A nanobody against a cupin domain protein from Terriglobus

The target is a cupin domain-containing protein from Terriglobus, and the sequence used may represent only one domain of it.

Target sequence: MFGEPVELVLTSDKTNGMFSIGRQTCKPGSGTPPHVHQHEDEVFSVVTGHFEIFNGESWTEIPKNGIIFAPRGGVHCFRNCGDTDGTIQFICSGDRFDIFLEGLSRYVLPQDVQAIVDYSATYGITYPTLPPPSA

Starting nanobody (VHH): QVQLQESGGGLVQAGGSLRLSCVASGRDISDWSMVWFRQAPGKERKFVAAIKFGKTYYAESVKGRFTISRDNAKNTVHLQMNSLKPEDTAVYYCHSFKIGEPYAYWGKGTQVTVSS

All structures and effects on binding described here are computed predictions, not laboratory measurements. Residues are numbered sequentially along each chain, not by an antibody scheme.

The starting design sits on the target through CDR3, CDR2 and part of its framework. In CDR3, F97 rests against target L109, P110 and L130, while I99 lies on target G31, T32, P33 and L109. The backbone of G100 hydrogen-bonds to target R79, and P102 meets the target's aromatic strand residues F54 and W59. H95 hydrogen-bonds to the backbone of target T129, a residue that the nanobody's A104 also touches.

In CDR2, A50, K52 and Y57 gather around target P110, and Y57 joins framework F47 against target Q111. Framework F37 and W106 flank target P131, with F37 also reaching target V113. This design is the first running best, and each mutant is made from the running best and compared with it.

1. K52S/F97H/P102F sharply decreases predicted affinity. The substitutions shorten the side chain at target P110, put a more polar ring against target L109 and L130, and add bulk at target F54 and W59. The mutant has no reliable modelled pose, so lost nonpolar contact and crowding are only possible causes, and no single substitution can be blamed.

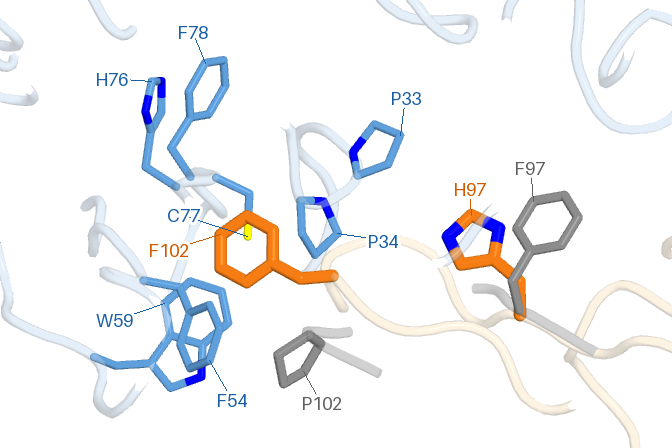
P102F and F97H, overlaid on the earlier design's pose, with old side chains in gray, new ones in orange and target residues, including P34, F54 and W59, in blue. Throughout, dashed lines are the polar contacts of just the one model drawn; only those that persist from model to model count as bonds in the text.

2. With Y103D, predicted affinity decreases. The CDR3 tyrosine only grazes target F54, G56 and T129, and the mutant cannot be placed with confidence. Such marginal contacts explain little, although the short aspartate may alter the shape of CDR3.

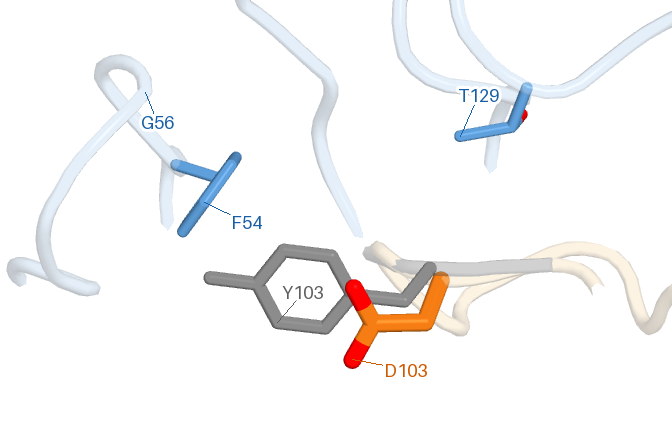
Y103D beside target F54, G56 and T129.

3. F97W/I99T brings a large decrease in predicted affinity. Both original side chains touch target L109, and I99 also covers the target loop from G31 to P33. Tryptophan may be too large for its site, or threonine too polar, but the paired change yields no dependable pose to distinguish these ideas.

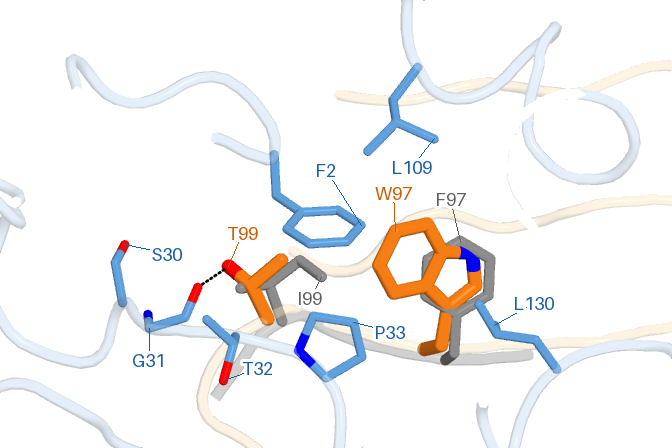
I99T and F97W with target G31, T32, P33, L109 and L130.

4. Y57W/G100S/A104K leaves predicted affinity about the same. W57 keeps the contacts with target P110 and Q111 and adds a hydrogen bond to Q111. S100 retains the backbone bond to target R79 and now leans against that residue, while K104 stays on target T129 and bonds to the backbone of target P128. Elsewhere, nanobody R45 gains target P132 and H95 gains target P131, but I99 loses target G31 and P102 loses target W59. Gains and losses may cancel, and the substitutions are not kept.

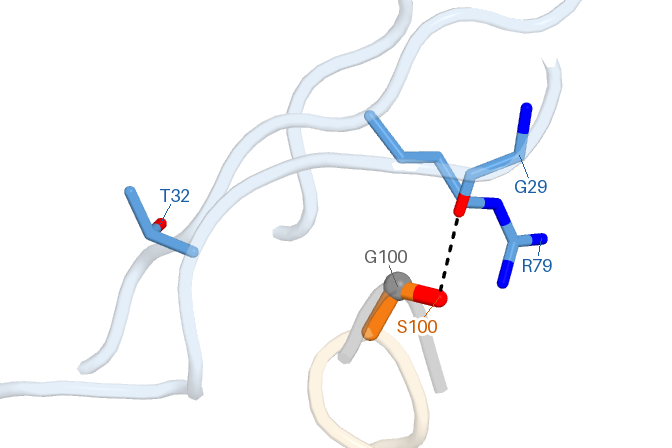
G100S near target G29, T32 and R79.

5. A50G decreases predicted affinity. It deletes the CDR2 methyl group that rests on target P110, and the pose becomes uncertain. Even this small nonpolar contact appears to matter, though glycine could also loosen the local backbone.

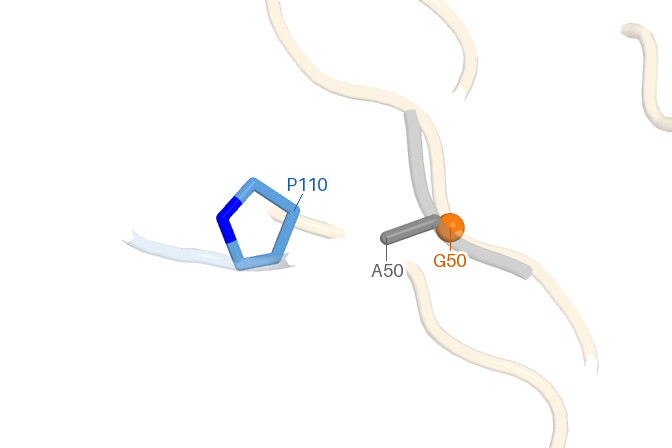
A50G next to target P110.

6. For K52M/Y103S, predicted affinity decreases steeply. Methionine preserves a long side chain at the position facing target P110 but removes the charge, and serine removes the ring at the edge of target F54 and T129. No convincing pose emerges, and either substitution could be responsible.

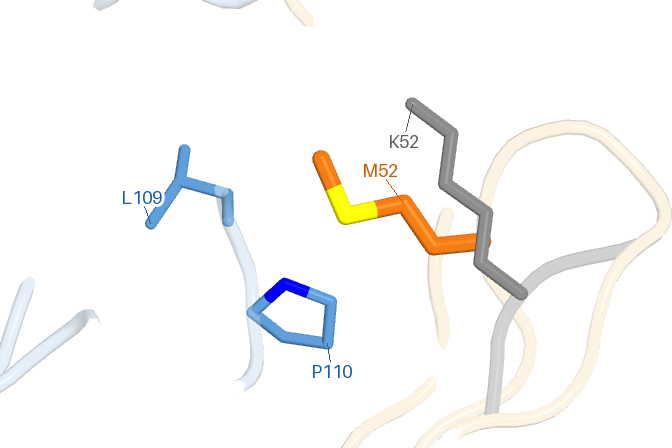
K52M with target L109 and P110.

7. K52I/I99D greatly decreases predicted affinity. A branched side chain replaces the lysine at target P110, and a carboxylate replaces the hydrocarbon against target P33 and L109. Burying a charge there would plausibly be costly, but the new contacts are unresolved and K52I may contribute. The starting design remains the running best.

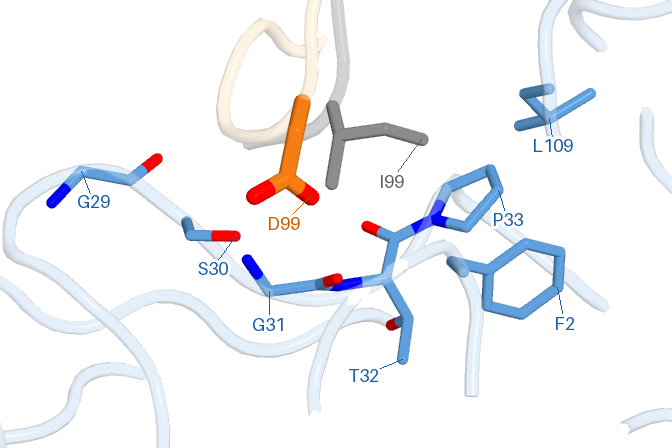
I99D, overlaid on the earlier design's pose, with target G29 through P33 and L109.

8. P102V produces a large increase in predicted affinity. Valine keeps proline's contacts with target F54 and W59 and also reaches target P34. Its compact, branched side chain probably fills this hydrophobic patch better, and release from the proline ring may help CDR3 settle. This mutant becomes the running best.

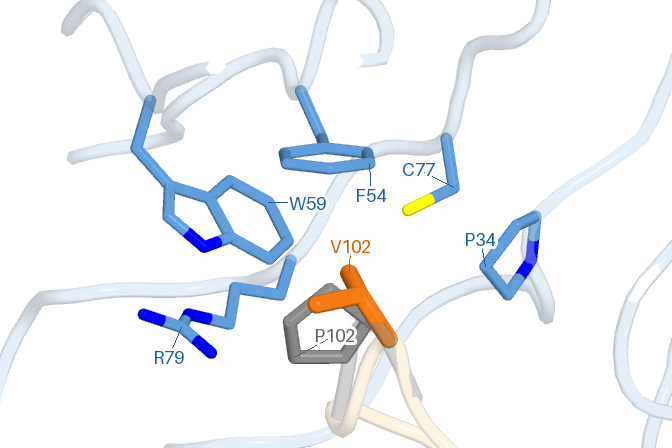
P102V among target P34, F54, W59, C77 and R79.

9. With S33E/G100Y/A104K, predicted affinity decreases sharply. In the running best, S33 of CDR1 touches target P110, G100 bonds to target R79 and A104 touches target T129, whereas the mutant has no trustworthy pose. Because A104K is tolerated in mutant 4, the charge at 33 or the bulk at 100 is the likelier cause, though neither is isolated.

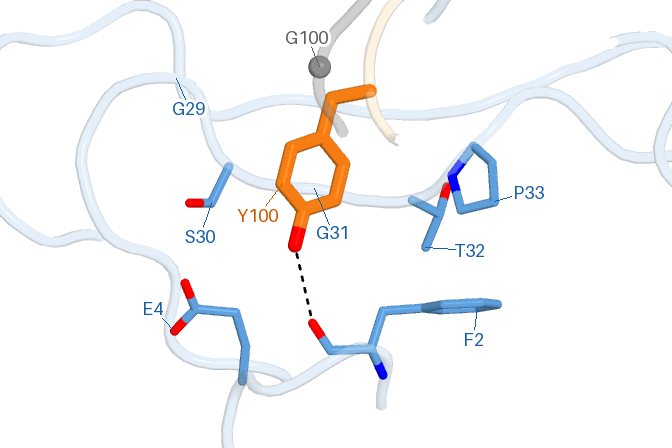
G100Y beside target F2, E4 and the loop from G29 to P33.

10. I29L/S33I increases predicted affinity. Nanobody position 29 makes no persistent target contact before or after, while position 33 stays on target P110, which nanobody F97 now leaves. Isoleucine may offer the proline ring a better nonpolar partner than serine does, but an indirect effect of L29 on CDR1 is also possible. Both substitutions are carried forward.

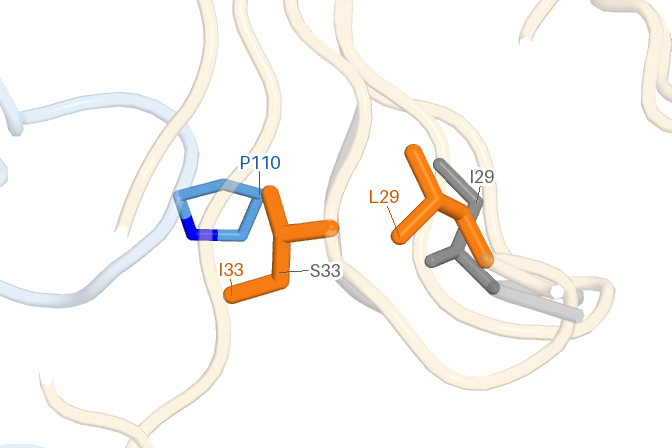
S33I and I29L with target P110.

11. After G100T, predicted affinity is essentially unchanged. Threonine hydrogen-bonds to the backbone of target G29 and lies against target S30, G31 and R79. However, the backbone bond to R79 disappears, as does the contact between nanobody I99 and target G31. The exchange seems to be even, and the running best stands.

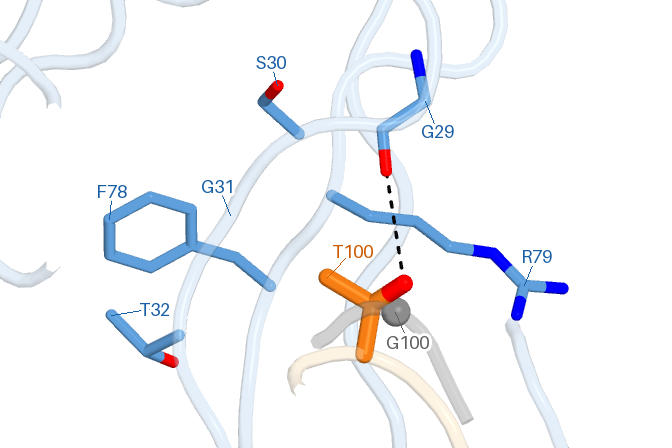
G100T with target G29, S30, G31, T32, F78 and R79.

12. I99V/G100T/Y103E gives an increase in predicted affinity. The smaller V99 holds target T32 and P33 but gives up G31 and L109. T100 makes the same contacts as in mutant 11, this time with the backbone bond to target R79 intact. E103, like the tyrosine before it, only brushes target T129. Since G100T alone is neutral, valine may be making room for threonine, although Y103E could also supply the gain. The result argues against reading mutant 2 as a simple rejection of negative charge. All three substitutions enter the running best.

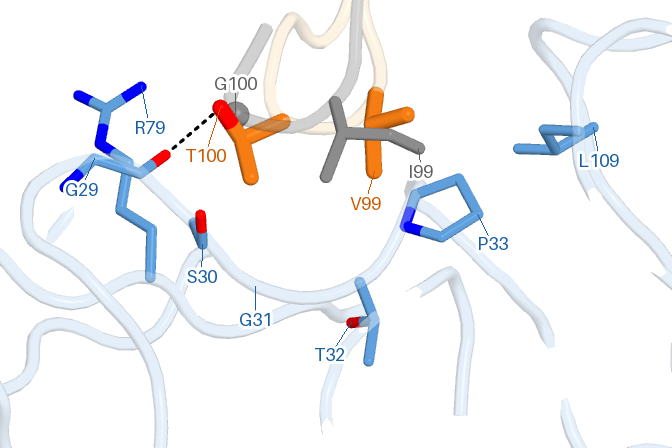
I99V and G100T with target G29 through P33, R79 and L109.

13. F97P strongly decreases predicted affinity. In the running best, the phenyl ring lies against target L109, V113 and L130, and with proline the complex is no longer reliably placed. Proline probably cannot span this hydrophobic surface, and it may also distort the CDR3 backbone.

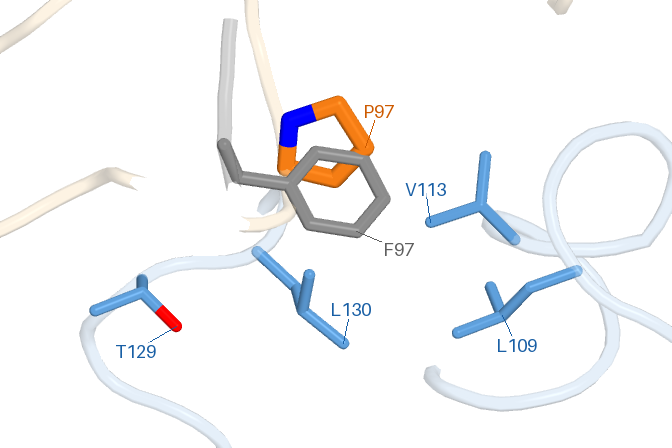
F97P, overlaid on the earlier design's pose, with target L109, V113, T129 and L130.

14. V99S/T100E causes a large decrease in predicted affinity. S99 retains target P33 but loses T32. E100 touches only target G29, without threonine's hydrogen bonds to G29 and R79, and framework R45 loses its bond to the backbone of target P132. The more polar pair appears to undo the close fit to the target loop, though their separate shares are unknown.

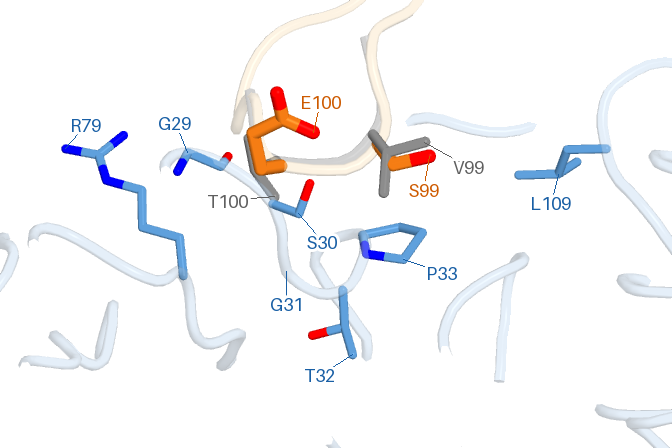
T100E and V99S with target G29 through P33, R79 and L109.

15. With A50W/Y57I/E101L, predicted affinity decreases greatly. A bulky indole replaces the methyl at target P110, the aromatic ring over target P110 and Q111 is removed, and leucine replaces a glutamate that scarcely reaches target P34 and T129. Disrupted packing around P110 is a reasonable guess, but the mutant offers no firm pose to check it.

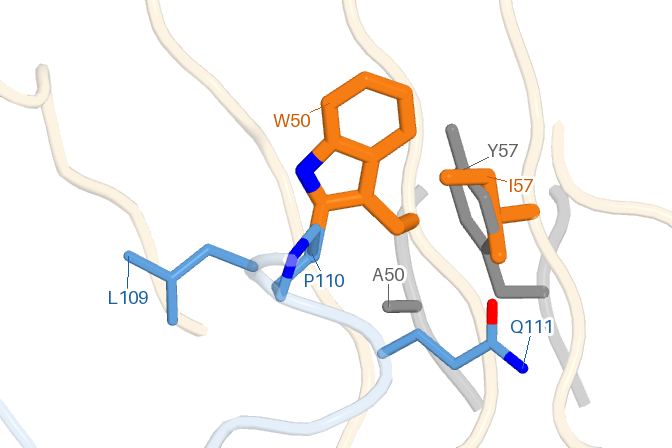
Y57I and A50W near target L109, P110 and Q111.

The best design overall is mutant 12, which carries I29L/S33I/I99V/G100T/P102V/Y103E relative to the start. Its predicted affinity is far higher than that of the starting design, and its interface is modelled with confidence.

Final sequence: QVQLQESGGGLVQAGGSLRLSCVASGRDLSDWIMVWFRQAPGKERKFVAAIKFGKTYYAESVKGRFTISRDNAKNTVHLQMNSLKPEDTAVYYCHSFKVTEVEAYWGKGTQVTVSS

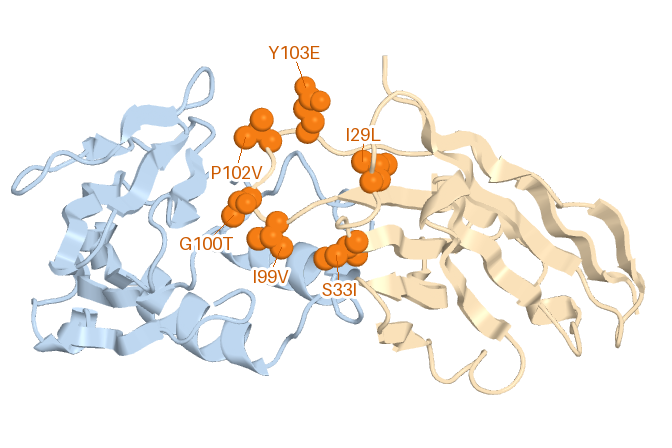
The whole final complex, with the target in pale blue, the nanobody in pale orange and the side chains that differ from the start as orange spheres.

The predictions favor a binder that covers this target's prolines and hydrophobic patches with closely sized nonpolar side chains. The clearest evidence comes from single substitutions: valine is preferred to proline at 102, against target P34, F54 and W59; phenylalanine to proline at 97, against target L109, V113 and L130; and alanine to glycine at 50, against target P110. Nanobody I33 and Y57 complete the packing around P110.

At the target loop from G29 to P33, the favored pairing is a compact hydrophobe at 99 and threonine at 100, with hydrogen bonds to target G29 and R79. Nanobody F37, R45, F47, H95 and W106 support the modelled interface along target Q111 to Q114 and T129 to P132, although no mutant tests them.

The predictions disfavor proline at 97, glycine at 50 and aspartate at 103. On the weaker evidence of combined substitutions, they also discourage polar residues at 99, tyrosine or glutamate at 100, bulk at 50 and replacement of K52, even though that lysine is not among the final contacts. Added hydrogen bonds bring no evident predicted gain where existing contacts are lost in exchange.